The target was an ACT domain-containing protein from a Gemmatimonadota bacterium, possibly represented by only one domain.

Target sequence: MSVPMAYALSLHVDQDLLALGRAIGELRRRNLKVSAITLGPGADAGQARLTVIVDADEGTVEMAMRKLLKVSGVRGAMRELQ

Starting antibody Fv, with heavy (HC) and light (LC) chains each numbered sequentially: VH: QVQLVQSGAEVKKPGSSVKVSCKASGGSIFSYAISWVRQAPGQGLEWMGWISPRLGTTNYAQKFQGRVIITADESSNTAYMELNSLKSEDTAVYYCAKYHIYGYFPGGGIRLDSMYIWGQGTMVTVSS VL: DIVLTQTPLSLPVSLGDQASISCRSSQSLVRIFGETFLHWYLQKPGQSPKLLIYKVSNRFSGVPDRFSGSGSGTDFTLKISRVEAEDLGVYFCSQELQGNLVTFGAGTKLELK

Predicted structure:
Amino acid sequence: MSVPMAYALSLHVDQDLLALGRAIGELRRRNLKVSAITLGPGADAGQARLTVIVDADEGTVEMAMRKLLKVSGVRGAMRELQ
Amino acid sequence: QVQLVQSGAEVKKPGSSVKVSCKASGGSIFSYAISWVRQAPGQGLEWMGWISPRLGTTNYAQKFQGRVIITADESSNTAYMELNSLKSEDTAVYYCAKYHIYGYFPGGGIRLDSMYIWGQGTMVTVSS
Amino acid sequence: DIVLTQTPLSLPVSLGDQASISCRSSQSLVRIFGETFLHWYLQKPGQSPKLLIYKVSNRFSGVPDRFSGSGSGTDFTLKISRVEAEDLGVYFCSQELQGNLVTFGAGTKLELK
């Protein structure tokens, strides 16, 4: 019996519009309730960090992270301990 | 929210096996990474292994490889640790703990972080 | 194999003292993206361990700000700015390598003089 919470997902993605679009498309496909999206510089050149605030239970967030990793151009899917 | 409740204390004879349960509430254990850690009386903490049921992944510490079996059952929302061929030095409190899965990386890479929710512990005494 | 060496093993204090506990790793703990998976736990008498600090310096939810962690590479420190009675117990550092090698320090017992 999980309670929905706001989770901050951090995606390490290639810095191009196709990769970003695919990542956002996967979030839409999973029908996640998203309250914020922030794009910033990544750790490596040519990469970006996409931070997404989602309102979901932990199991749903974990599944989404694994699916997002399979998206072309996504190099990592992470979240901090809350 | 999430709680881990373990089975009660056990007294075992050398050569036997013990199976300790760890029942989750507040979420589905199938989506967790569950670690098992033991502590002999007056001693420090010793990691035994972990399971991620949804990933189908189990990892055992080398010291326990071949003697420990870690499983999970989705329908009962319970993880189990079975330790075989018990010896007196296996007398300890056994803890289950929920690992934070920090991230997923290409090539099947997974990064675990810290054990942030712990069960209450199960005392297992191995004596003749 | 990564060995974590904690010093001191016993730390007698008076309430209100500042306390400092060291954890040294046999090899560098810096990992992918510069993250360092070095954590601190407190085990009070008769209780399970509880997470205090994760990834060197991040306080876990509900942990008072008198606790702070610092360090890099092989040398790490947990500080308590003003010890309270509820802080007494055994402190363990731990490290995690790629989800398949977890080790703990031997522990530091924080106790009253």

All structures and changes in binding were predicted by computation, and none was confirmed by measurement.

With HC Y102V, the binder was predicted to hold the target far less firmly than the starting design, which served as the current lead. HC Tyr102, in CDR-H3, had packed against target strand residues Met78 and Arg79 and formed a main-chain hydrogen bond with Arg79. The mutant gave no reliable pose, although valine was presumably too short to cover the same surface.

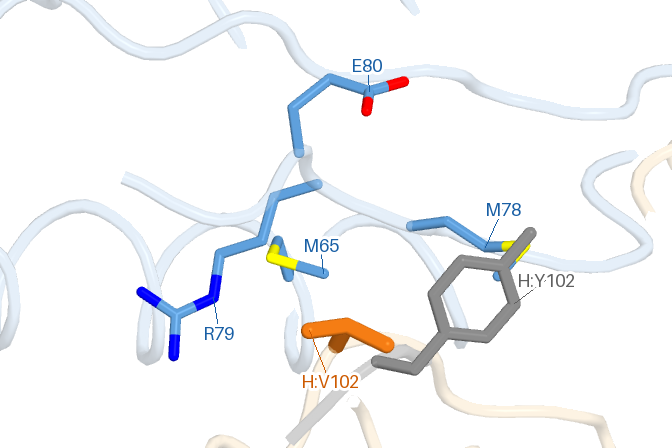
HC Y102V near target Met65, Met78, Arg79 and Glu80, with the old side chain in gray, the new one in orange and target residues in blue. These views use one predicted model apiece and draw its polar contacts as dashes; the discussion ignores those that don't recur across predictions.

With HC L55Y in place, the target was engaged about as well in the prediction as by the current lead. This CDR-H2 position packed on target Arg66 as either leucine or tyrosine, and HC Tyr104 gained packing against target Glu62. The larger ring apparently offered no advantage, so leucine was kept.

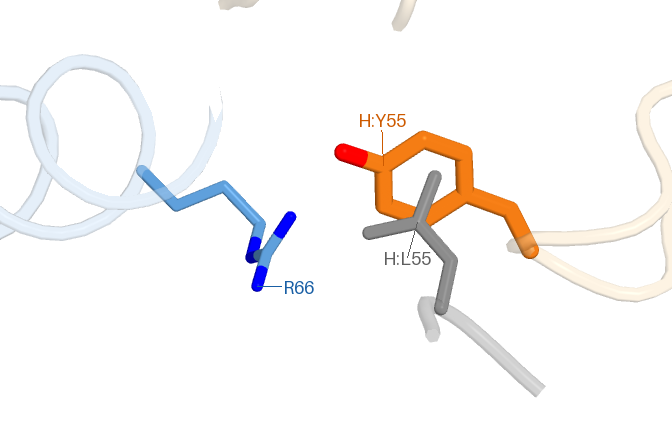
HC L55Y beside target Arg66.

The HC Y104A mutant was predicted to fall far short of the current lead. HC Tyr104, in CDR-H3, had bridged a target helix and strand, hydrogen-bonding to Glu62, packing on Met65 and Arg66, and pairing its backbone with that of Ala77. No dependable pose emerged with alanine, whose methyl group probably left the helix surface uncovered.

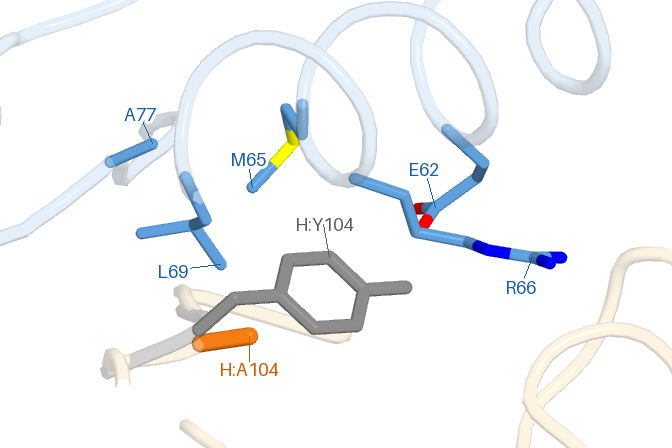
HC Y104A with target Glu62, Met65, Arg66, Leu69 and Ala77.

For HC Y104F, the computed verdict was an impaired binder. Phenylalanine preserved the packing on target Met65 and Arg66 and the backbone bond to Ala77, but merely rested against Glu62. Removing the hydroxyl thus seemed to leave a nonpolar ring beside a carboxylate without a compensating hydrogen bond.

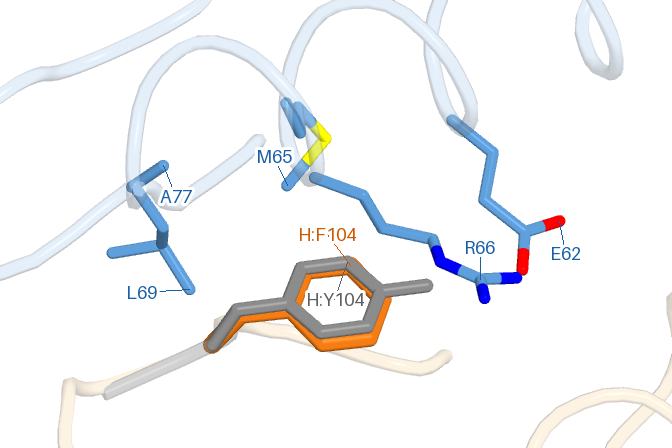
HC Y104F with target Glu62, Met65, Arg66, Leu69 and Ala77.

HC F105L left predicted binding essentially unmoved. HC Phe105, in CDR-H3, had lain against target Gly76 and Met78, whereas leucine only grazed these residues, Leu69 and Arg75. The salt bridge from HC Lys98 to target Glu58 also disappeared. A smaller hydrophobic residue appeared sufficient despite its looser fit, but it was not adopted.

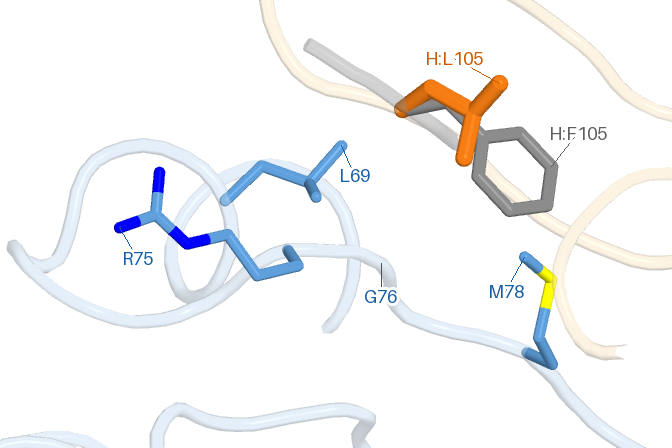
HC F105L with target Leu69, Arg75, Gly76 and Met78.

HC Y104L was neutral for computed binding. Leucine gave up the hydrogen bond to target Glu62, retained the contacts with Met65, Arg66 and Ala77, and added packing on Leu69. The hydroxyl was therefore dispensable in this setting, perhaps because leucine, unlike phenylalanine, traded contact with the acid for a further hydrophobic one. Tyrosine remained in the current lead.

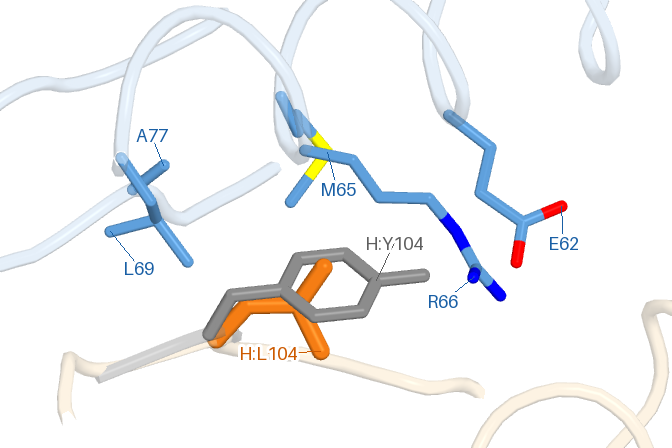
HC Y104L with target Glu62, Met65, Arg66, Leu69 and Ala77.

With HC I101L, the modelled binder held the target less firmly. Both side chains at this CDR-H3 position only brushed target Glu62 and Arg79. The HC Lys98 salt bridge to target Glu58 was lost, but so was the potentially repulsive proximity of HC Asp113 and LC Glu35 to target Glu80. These contacts did not clearly explain the result, and the β-branched isoleucine may instead have supported the shape of the loop.

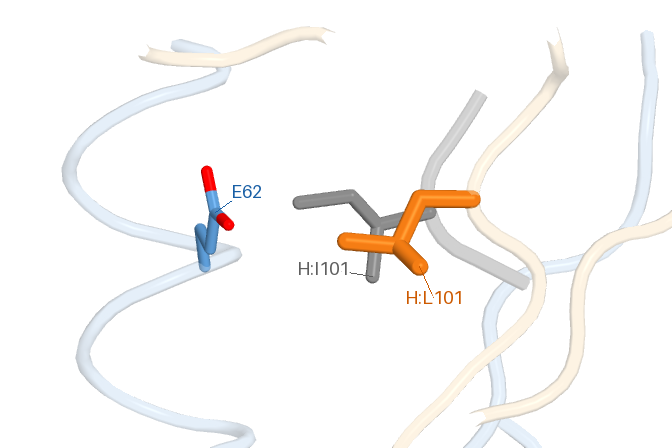
HC I101L near target Glu62.

With HC Y32S in place, the target was predicted to be engaged better than by the current lead. HC Tyr32, in CDR-H1, had made only marginal contact with target Glu58, and serine made no persistent contact at all. The HC Lys98 salt bridge to Glu58 was again lost, so it evidently was not required. No new contact accounted for the gain, though removing the ring may have eased crowding. This mutant became the current lead.

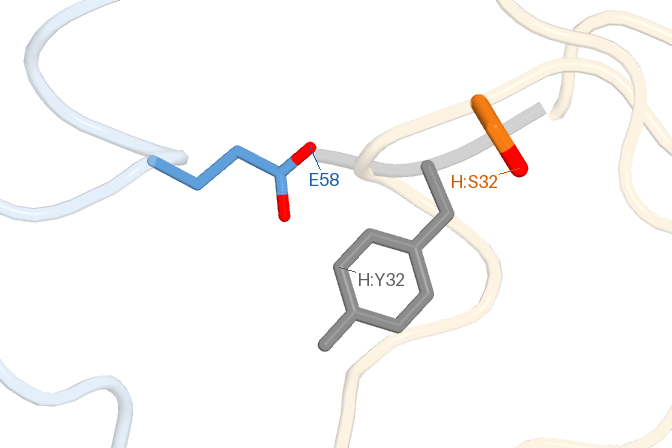
HC Y32S near target Glu58.

Retested on the Ser32 background, HC Y102V greatly underperformed the current lead in the prediction. Tyrosine had still been packed on target Met78 and Arg79, with its backbone bonded to Arg79, and valine again yielded no trustworthy pose. The CDR-H1 mutation had apparently not relieved the need for a large side chain here.

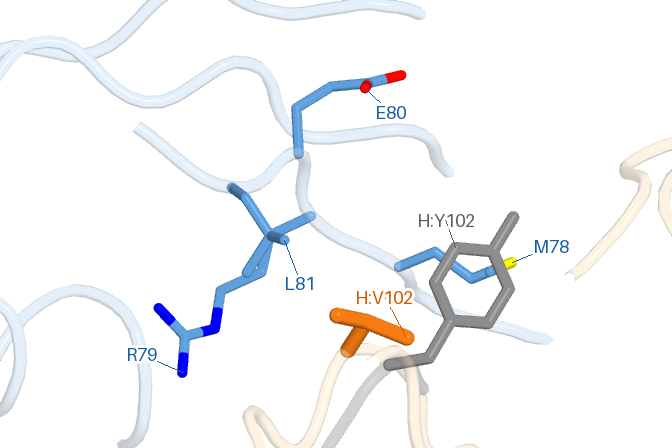
HC Y102V with target Met78, Arg79, Glu80 and Leu81.

The predicted verdict on HC L55S was a weaker binder. Leucine had packed on target Arg66, whereas serine made no lasting contact. Together with the tolerance of tyrosine, this suggested that the position needed enough nonpolar bulk to reach the arginine, whose aliphatic stem can serve as a packing surface.

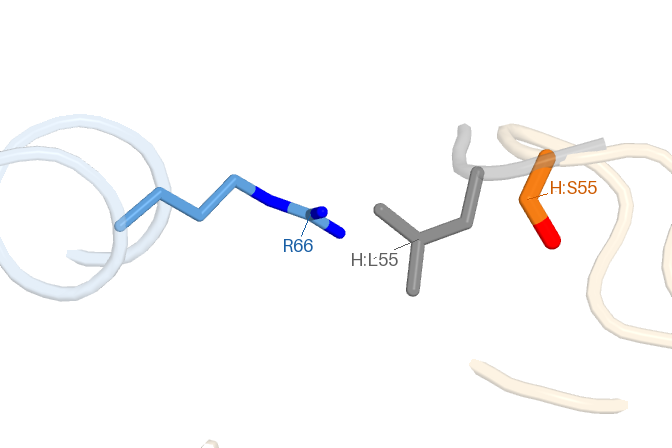
HC L55S beside target Arg66.

HC Y102D severely impaired predicted binding. The tyrosine had packed on target Met78 and Arg79 and bonded to the Arg79 backbone, but the aspartate mutant could not be placed with confidence. Although an acid might in principle pair with arginine, a short, charged side chain was probably a poor substitute for a broad ring against methionine.

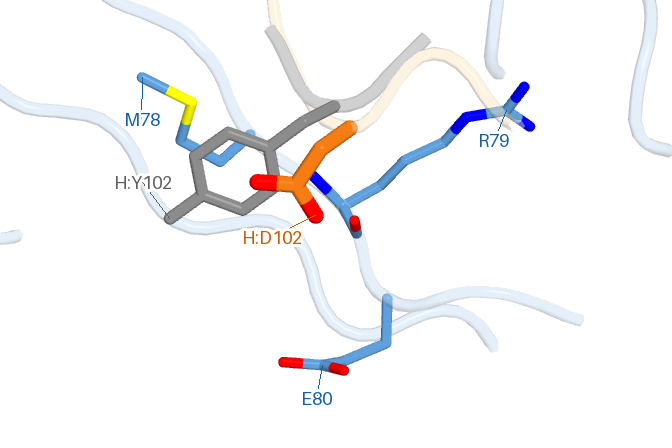
HC Y102D with target Met78, Arg79 and Glu80.

HC P106R helped computed binding. The CDR-H3 proline had packed on target Leu69 and Arg75. Arginine kept the Arg75 packing, added a main-chain hydrogen bond with that residue, and hydrogen-bonded through its side chain to the backbones of Leu69, Val71 and Val74, while LC Phe33 lost its packing on target Met78. The guanidinium group was well suited to carbonyls exposed where the helix gave way to a loop, and arginine also has the backbone NH that proline lacks. Either feature could have contributed. The mutation joined HC Y32S in the current lead.

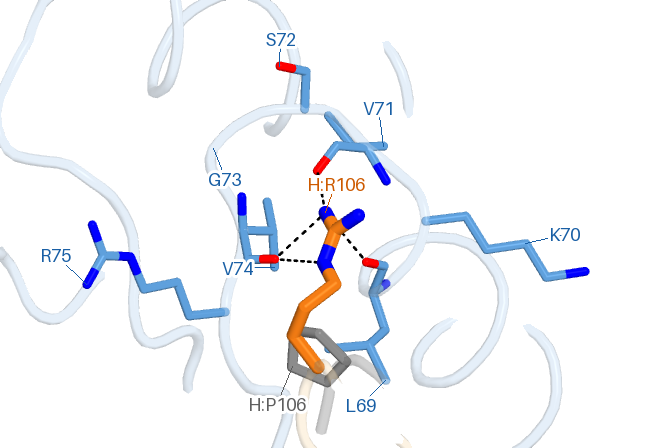
HC P106R with the target segment from Leu69 to Arg75.

With HC Y104F on this background, the binder was predicted to hold the target much less firmly. As before, the hydrogen bond to target Glu62 gave way to simple packing, while the Met65, Arg66 and Ala77 contacts persisted. HC His100 also lost its hydrogen bond to the backbone of target Leu81, which may explain why the penalty was larger this time.

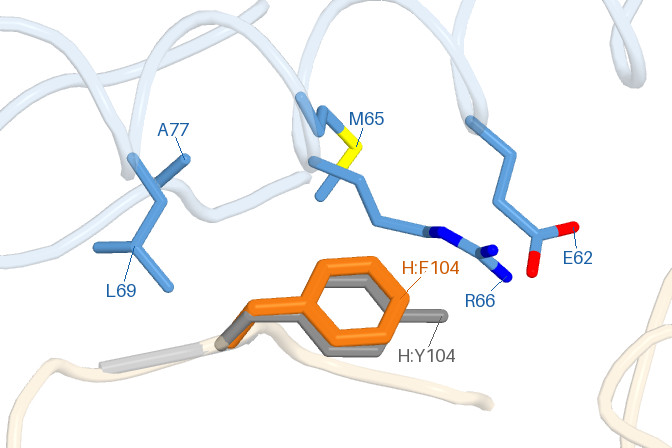
HC Y104F with target Glu62, Met65, Arg66, Leu69 and Ala77.

With HC F105D in place, modelled engagement of the target was far worse than for the current lead. The packing on target Gly76 and Met78 was replaced by glancing contact with Leu69, Arg75 and Gly76. HC Arg111 now packed on target Met78, and LC Phe33 on target Arg75 and Gly76, without making up the deficit. Since leucine had been tolerated despite a loose fit, the likely problem was a charge placed against a largely nonpolar patch.

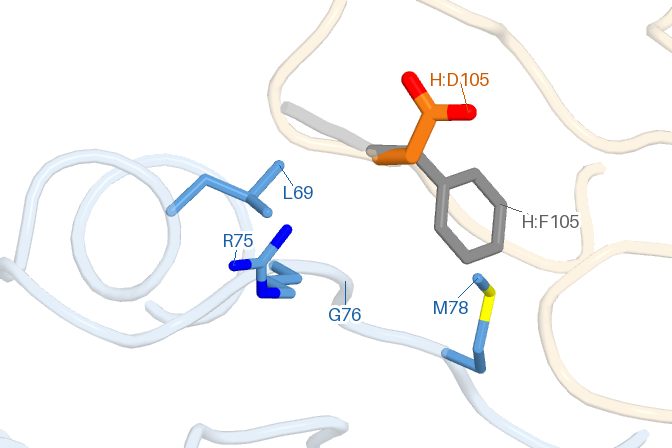
HC F105D with target Leu69, Arg75, Gly76 and Met78.

HC Y102V, now combined with Ser32 and Arg106, was predicted to trail the current lead by a wide margin. This time a pose was obtained, in which valine kept the backbone bond to target Arg79 but lost the packing on Met78 and Arg79. HC His100 lost its hydrogen bonds to the target Arg79 and Leu81 backbones, along with its Leu81 packing. New contacts from HC Ile101 to target Arg79, HC Tyr104 to target Glu62 and LC Phe37 to target Met78 did not compensate. The tyrosine ring therefore seemed both to cover the strand and to keep neighbouring residues in position.

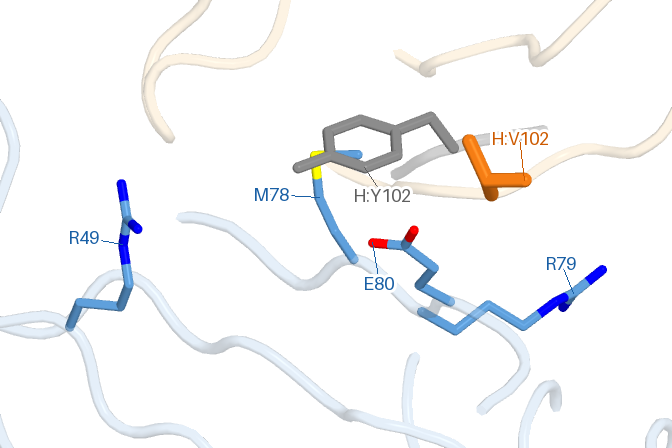
HC Y102V with target Arg49, Met78, Arg79 and Glu80.

The best design overall carried HC Y32S and HC P106R. It was predicted to bind far better than the starting design, with moderate confidence in the modelled interface.

Final sequence: VH: QVQLVQSGAEVKKPGSSVKVSCKASGGSIFSSAISWVRQAPGQGLEWMGWISPRLGTTNYAQKFQGRVIITADESSNTAYMELNSLKSEDTAVYYCAKYHIYGYFRGGGIRLDSMYIWGQGTMVTVSS VL: DIVLTQTPLSLPVSLGDQASISCRSSQSLVRIFGETFLHWYLQKPGQSPKLLIYKVSNRFSGVPDRFSGSGSGTDFTLKISRVEAEDLGVYFCSQELQGNLVTFGAGTKLELK

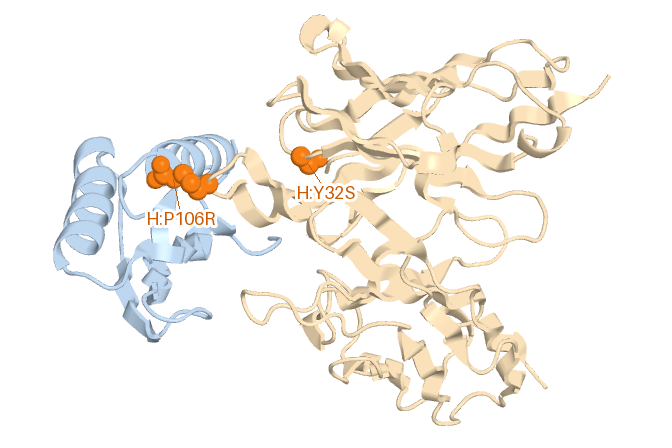
The final complex, with the target in pale blue, the binder in pale orange and the side chains that differ from the start as orange spheres.

Overall, the predictions favoured a CDR-H3 that paired its backbone with the target strand at Arg75, Ala77 and Arg79 while covering the adjacent helix. The preferred side chains were tyrosine at HC 102, over target Met78 and Arg79; tyrosine or leucine at HC 104, against target Met65 and Arg66; a hydrophobic residue at HC 105; and arginine at HC 106, bonded to the target backbone beyond the helix. In supporting roles, HC 55 needed nonpolar bulk against target Arg66, isoleucine was preferred to leucine at HC 101, and serine to tyrosine at HC 32. HC His100, LC Tyr54 and LC Phe60 kept their contacts with target Leu81, and LC Lys55 its salt bridge to target Glu80, although none was tested by mutation. The predictions argued against short side chains at HC 55, 102 and 104, phenylalanine at HC 104, and aspartate at HC 102 or 105.